The binder covers a patch of strands and adjoining loops on a bacterial DUF4139 domain-containing protein, a surface that mixes hydrophobic side chains, exposed backbone and charged groups. The binder is a nanobody of 113 residues, and it reaches this patch with its framework as well as its three CDR loops.

Target sequence: MPVRKRLVYYGAQDYYRNSYGTPIGNQKVGVYLEIRNGKADHLGLPLPKGKVRVYKADASGSQEFVGEDWIDHTPEDERVKIKMGNAFDLVGERTQKDWRRIADRVWEVEWEIVLRNHKKLGQIVTVIEPVPGDWQVLSSTHPCEKSDRHTLTWELAVPREGVAKLVYRLRTRY

Starting nanobody: DVQLQASGGGSVQAGGSLRLSCVASQNTSRFKQLGWYRQVPGSQRERVALIDNDYPAYAGSVEGRFTISRDNAKNSIYLQMNNLKPEDSAVYYCRAYYRNTYWGQGTQVTVSS

In silico complex, binder last:
Amino acid sequence: MPVRKRLVYYGAQDYYRNSYGTPIGNQKVGVYLEIRNGKADHLGLPLPKGKVRVYKADASGSQEFVGEDWIDHTPEDERVKIKMGNAFDLVGERTQKDWRRIADRVWEVEWEIVLRNHKKLGQIVTVIEPVPGDWQVLSSTHPCEKSDRHTLTWELAVPREGVAKLVYRLRTRY
Amino acid sequence: DVQLQASGGGSVQAGGSLRLSCVASQNTSRFKQLGWYRQVPGSQRERVALIDNDYPAYAGSVEGRFTISRDNAKNSIYLQMNNLKPEDSAVYYCRAYYRNTYWGQGTQVTVSS
């Protein structure tokens, strides 16, 4: 089973407040290896909970350490994502452009995600966003997919030495 | 309503080349995103190459080997695939997006070692 390398931006991850109380969102784009469970060693075994170290053999047969991550117990035939680190040349910014109450327990929010690519090659970045409650996407500049009940995913082409901008509007009911 | 017709697949030896074509029933200049995806039986469809507006980008596994392009005069999207490897074997689907997502029917690519 081939291992697939992906660039992923989790924009809602790792919020903190600086010394002035200003919320700071995630700016990091992660590098992940994606492997389908059951094909990791072509044996089809469930992956136990624990630390996973990933190695790649070179032409001489020597193994080169590529990365490590912690995983939870993974049932067979599910995909495993192992974080290898952060992309040096990609920066994300997530900004709330609008937020309003439409009715009792009904809100609309508009998010802008800007991805900057400092490499000389165009990059595809996966954007993952949480969507709480009963939700509906009202508009989106790029196609999105529902990856589970509360997660939306976009694929963006970020130009060489350039910027891609995603804007989406969400209605939620709590 | 948009229809996409994919073609150009076939069998080729490792190291060979193929060019996939996808003809749209409407002018391709109107789509916000165009792309090629591929799927091996039993797996999820994976992204291969995208054009957002006029900016192409590629999955790491095909970077430097594949080139996505658009010819709006012919309402067509292309994927030039060079230096093909057995792991590139899949059904390839074109995709177009403007408010809605549209998929082509797929074209099989088989690369033998």

Every structure here is predicted, and every binding outcome is computed from those structures rather than measured. Residues are numbered sequentially along each chain, not by an antibody scheme. Each variant is made from the template, meaning the best design so far, and is compared with it. Changes are always in the binder.

What is the impact of L50→M on binding strength? In the starting design, L50 in CDR2 packs against the target's I124 and E155.

Prediction: Binding strength decreases. The model cannot place the variant on the target with confidence, so L50 stays. Methionine is also hydrophobic, but it is longer and more flexible, and branched leucine may simply fit these strand residues better.

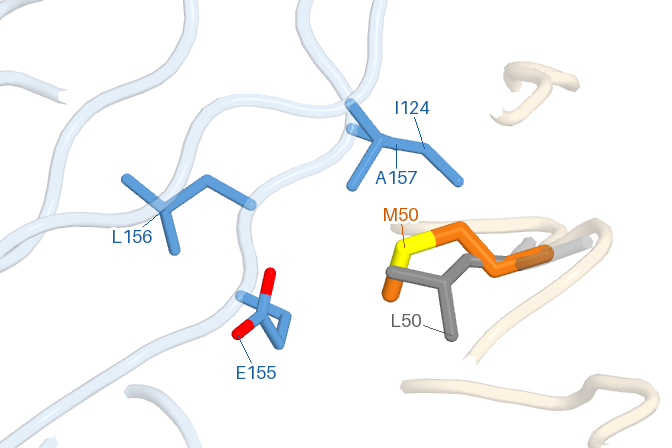
L50→M beside target I124, E155, L156 and A157, with the old side chain gray, the new one orange and the target's residues blue. The close-ups each come from a single predicted structure, whose polar contacts are dashed; the description keeps to bonds found in a majority of the models.

In which direction does A57→W push binding? A57, also in CDR2, sits against the target's G122, I124 and A157.

Prediction: Downward. No reliable bound arrangement emerges, and the change is dropped. Alanine's methyl group already reaches the target, so there is probably too little room for an indole ring.

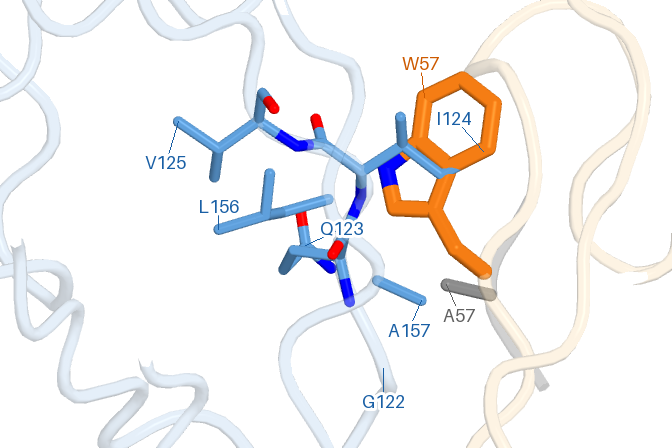
A57→W laid onto the template's pose, near target G122, Q123, I124 and A157.

Say we engineer D52→N into CDR2, where the aspartate rests on target A157 and hydrogen-bonds to its backbone. Gain, loss, or no real change in binding?

Prediction: Loss. The position of the binder becomes uncertain, and D52 is kept. Asparagine has nearly the same shape but no charge, which suggests that the carboxylate is the better partner for this stretch of backbone.

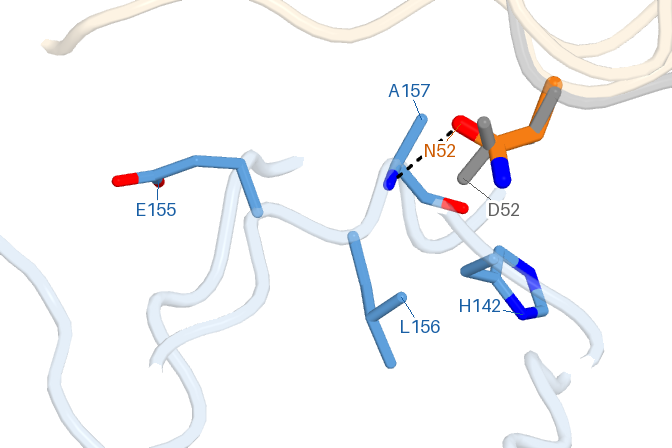
D52→N with target H142, E155, L156 and A157.

How does Y97→W affect binding strength? Y97 in CDR3 lies against the target's H142 and P143 and forms a hydrogen bond to the backbone of S140.

Prediction: Binding strength increases, and this variant becomes the template. W97 gives up the bond to S140 but covers T141 as well as H142 and P143. Aromatic faces pack well on proline and histidine rings, and the broader indole may, in this template, more than repay the lost bond.

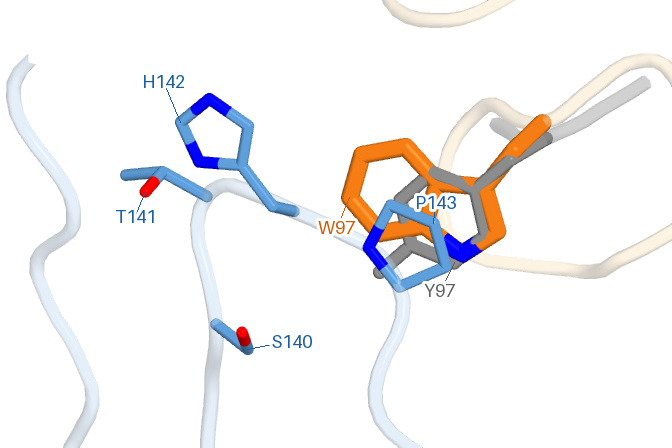
Y97→W with target S140, T141, H142 and P143.

Which way does D52→A move binding? The aspartate still touches target A157 and bonds to its backbone.

Prediction: Sharply downward. The model finds no convincing way to seat the binder, and the template stands. Alanine has no side-chain group that can hydrogen-bond and offers less surface to A157, so it probably forfeits both of the aspartate's roles.

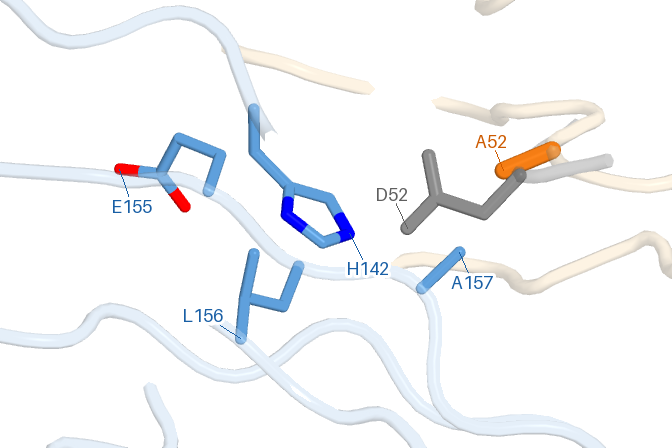
D52→A near target H142, E155, L156 and A157.

Suppose we make Y55→N in CDR2, replacing a ring that packs against the target's P159. Gain, loss, or no real change?

Prediction: Gain, and N55 joins W97 in the template. The asparagine still lies against P159, so a large ring appears unnecessary here. With the same partner before and after, the contacts do not explain the improvement.

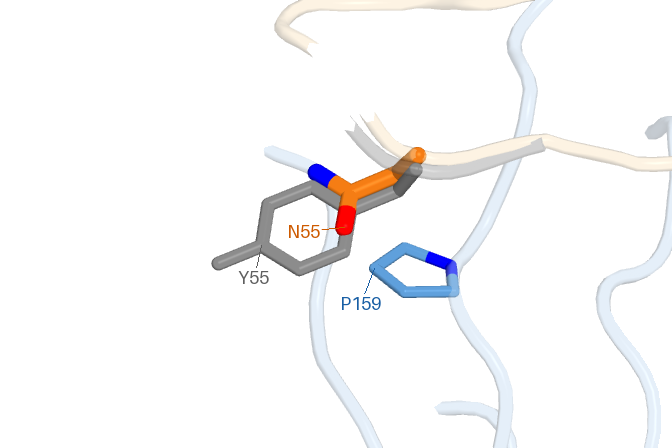
Y55→N next to target P159.

What does D52→N do to binding strength now that the template carries N55 and W97? D52 has the same packing and backbone hydrogen bond with target A157.

Prediction: Binding strength decreases, so the aspartate stays. This time the complex can be read: N52 still touches A157, but the hydrogen bond is gone. A new backbone-to-backbone bond between binder Y58 and target G122 does not make up the difference. Matching aspartate's shape seems insufficient without its bond.

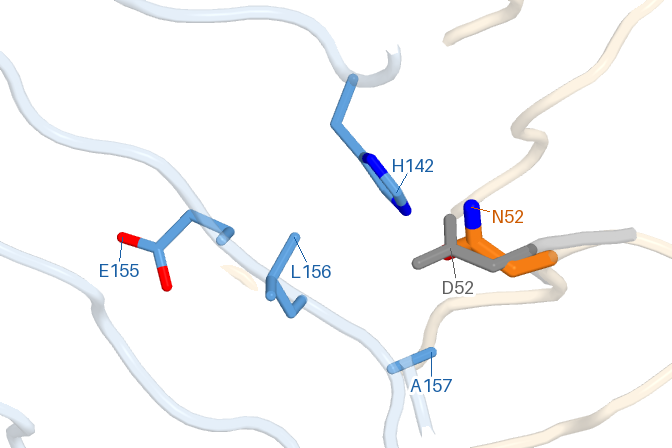
D52→N in the template carrying N55 and W97, with target H142, E155, L156 and A157.

In which direction does Y98→R push binding? Y98 is in CDR3 and makes no consistent contact with the target.

Prediction: Nowhere; it stays about where it was, and the template keeps Y98. The arginine finds no lasting partner either, which is probably why exchanging a ring for a positive charge matters so little.

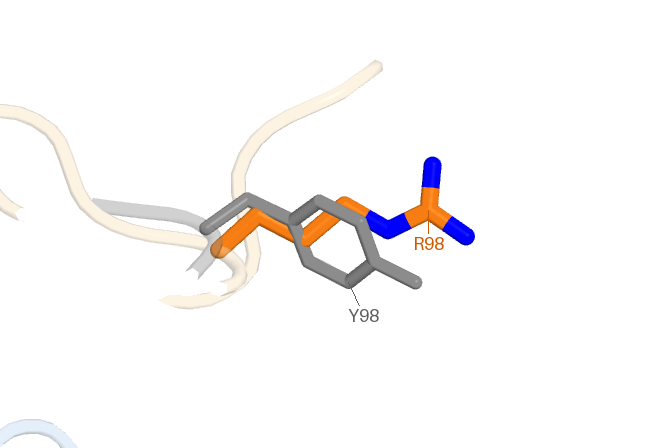
Y98→R, with no target residue near enough to be drawn.

Say we put Y58→H into CDR2, where the tyrosine only grazes the target's G122 and I124. Gain, loss, or no real change?

Prediction: A large gain. H58 enters the template alongside N55 and W97. The histidine merely brushes I124, so direct contacts do not account for the result. A smaller ring might let the neighbouring residues settle more comfortably, but that is conjecture.

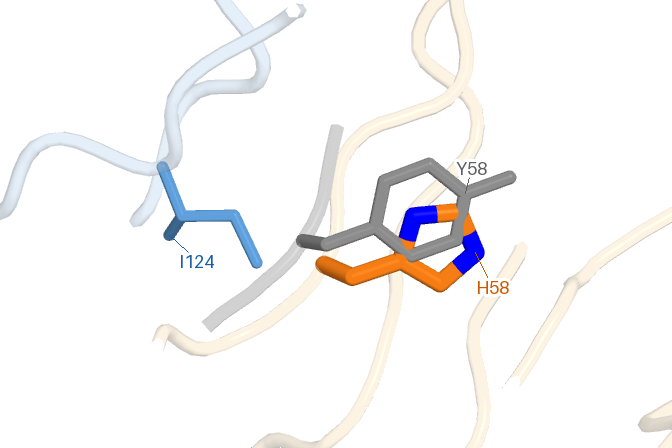
Y58→H beside target I124.

What is the impact of W97→F? The CDR3 tryptophan spans the target's T141, H142 and P143.

Prediction: Binding strength is essentially unaffected, and W97 remains. Phenylalanine loses T141 but holds on to H142 and P143, while binder D52 picks up a hydrogen bond to H142. An aromatic face over the histidine and proline looks like the important part.

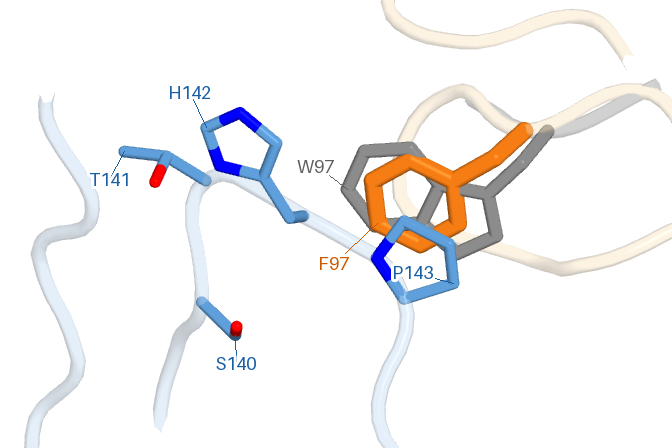
W97→F with target S140, T141, H142 and P143.

Where does A57→M take binding? In the current template, A57 nestles against the target's G122, Q123 and A157.

Prediction: Steeply downward. The variant has no dependable docked structure and is set aside. Methionine is slimmer and more pliable than tryptophan, yet both fare worse than alanine, pointing to a tight space where CDR2 comes close to the target.

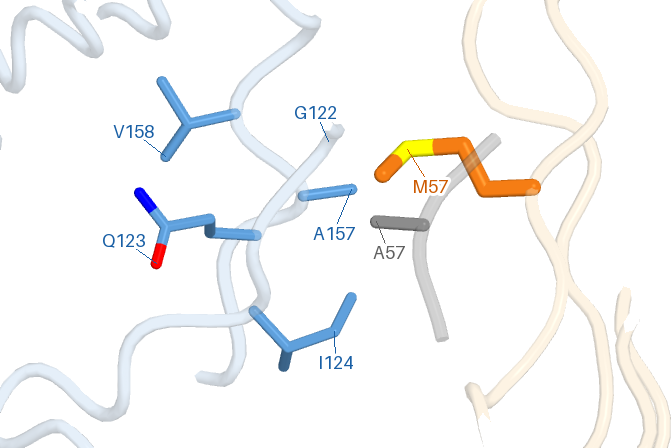
A57→M near target G122, Q123, I124 and A157.

Suppose we engineer W97→S, replacing the side chain that covers target T141, H142 and P143. Gain, loss, or no real change?

Prediction: A large loss, so W97 is retained. Serine reaches only P143, and binder R95 also loses its packing against that proline. A small polar residue probably leaves this loop too exposed, and the ring may also help hold R95 in place.

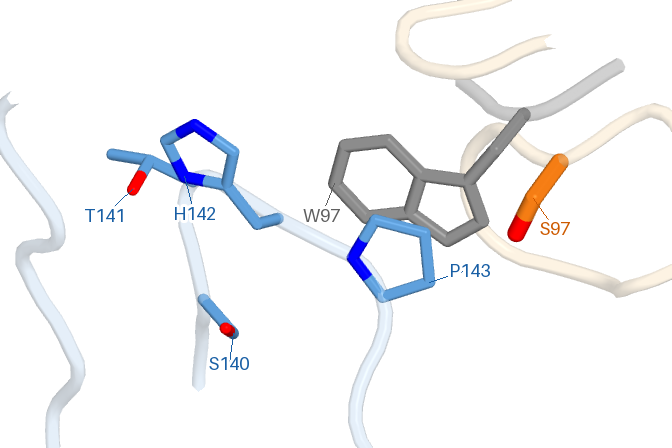
W97→S with target S140, T141, H142 and P143.

How does binding strength respond to D52→T? The aspartate continues to pack against target A157 and bond to its backbone.

Prediction: Binding strength decreases greatly, and the template is unchanged. Threonine makes only glancing contact with H142 and A157, and the backbone bond disappears. Its hydroxyl can hydrogen-bond in principle, but it sits closer to the binder's own backbone and likely lacks the reach and charge of the carboxylate.

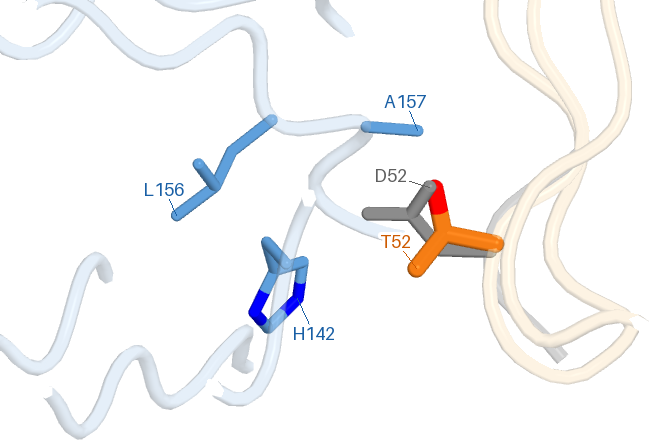
D52→T with target H142, L156 and A157.

In which direction does W97→Y push binding? This puts the original residue back in place of the tryptophan lying on target T141, H142 and P143, now with N55 and H58 present.

Prediction: Nowhere in particular, and W97 stays. Tyrosine packs against H142 and P143 and recovers its bond to the S140 backbone, while binder D52 gains a bond to H142. Tryptophan's earlier advantage does not show in this template, so the best choice of aromatic seems to depend on the rest of the binder.

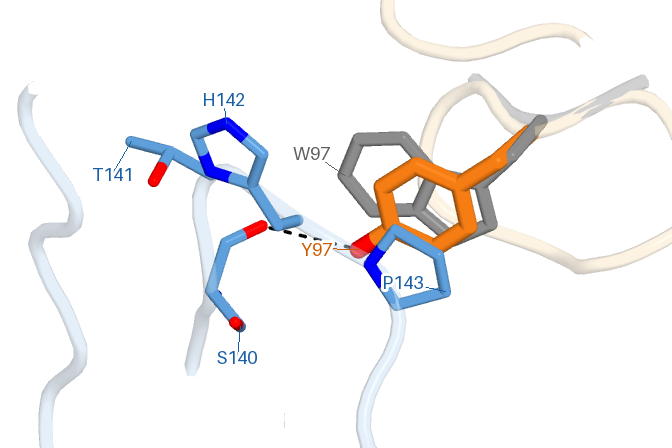
W97→Y with target S140, T141, H142 and P143.

Say we introduce K32→N in CDR1, where the lysine just skims the target's T141. Gain, loss, or no real change?

Prediction: No real change, and K32 is kept. Asparagine touches T141 just as lightly. Hydrogen bonds appear elsewhere, from the binder's G42 backbone to target R36 and from binder D52 to target H142, without shifting the outcome. Position 32 is probably too peripheral for its charge to count.

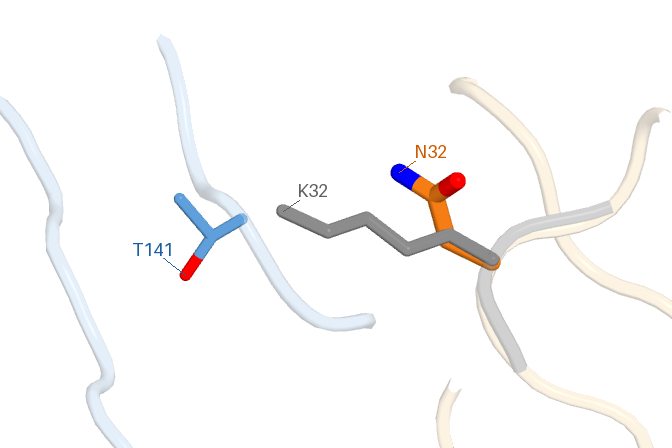
K32→N beside target T141.

What is the impact of R95→Y on binding strength? R95 in CDR3 lies along the target's P143 and forms a salt bridge with E145.

Prediction: Binding strength decreases greatly. The model cannot settle on a bound position, and R95 stays. Tyrosine could in principle pack against a proline, but it cannot supply a positive charge for E145, and its rigid ring may not fit where the flexible arginine does.

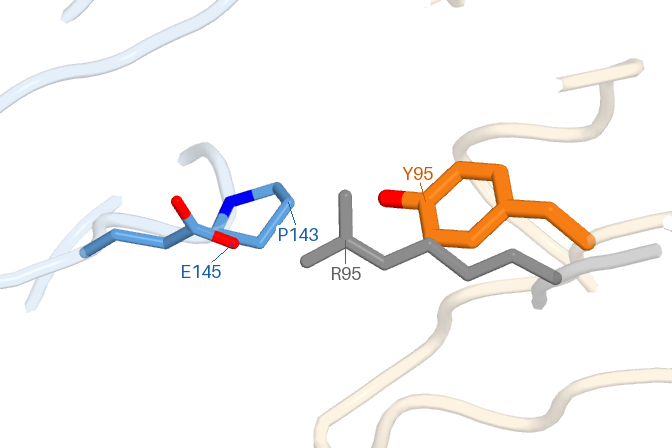
R95→Y with target P143 and E145.

Which way does W97→I move binding? The tryptophan still lies across the target's T141, H142 and P143.

Prediction: Far downward. No trustworthy complex is found, and the template keeps W97. Isoleucine is hydrophobic, but branched instead of flat. Since tryptophan, phenylalanine and tyrosine all serve here while serine and isoleucine do not, the loop appears to call for an aromatic ring specifically.

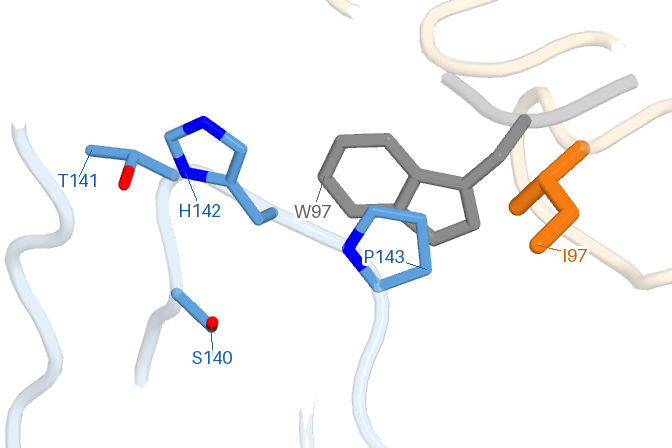
W97→I with target S140, T141, H142 and P143.

The best design overall carries Y55→N + Y58→H + Y97→W. It is predicted to bind far better than the starting nanobody, and its interface is modelled with confidence.

Final nanobody: DVQLQASGGGSVQAGGSLRLSCVASQNTSRFKQLGWYRQVPGSQRERVALIDNDNPAHAGSVEGRFTISRDNAKNSIYLQMNNLKPEDSAVYYCRAWYRNTYWGQGTQVTVSS

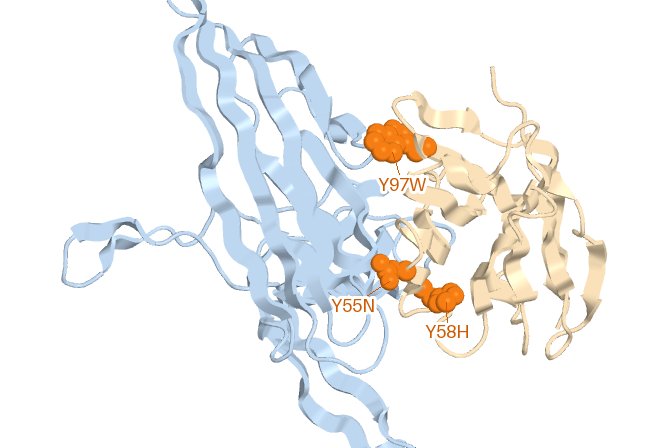
The whole final complex, with the target pale blue, the binder pale orange and the side chains that differ from the start shown as orange spheres.

So what does this target want from a binder? In CDR3, the predictions favor an aromatic ring at position 97 over the target's H142 and P143, with arginine at 95 to flank P143 and pair with E145. In CDR2, they favor leucine at 50 against target I124 and E155, aspartate at 52 to bond with the A157 backbone, and a small alanine at 57 beside G122. Asparagine at 55 and histidine at 58 are both preferred to tyrosine, for reasons the contacts leave open.

The final model also has binder Q33 touching P143 and bonding to the E155 backbone. From the framework, E46 and R47 form salt bridges with target R4 and E155 respectively, S43 bonds to R36, and E63 packs against L121, although R47 sits near the like charge of target R6. None of these binder positions is varied, so their importance is untested.

The predictions argue against bulk at 57, a non-aromatic residue at 97, methionine at 50, tyrosine at 95, and replacing D52 even with the similar asparagine. Positions 32 and 98, which have little or no contact with the target, tolerate the changes tried but gain nothing from them.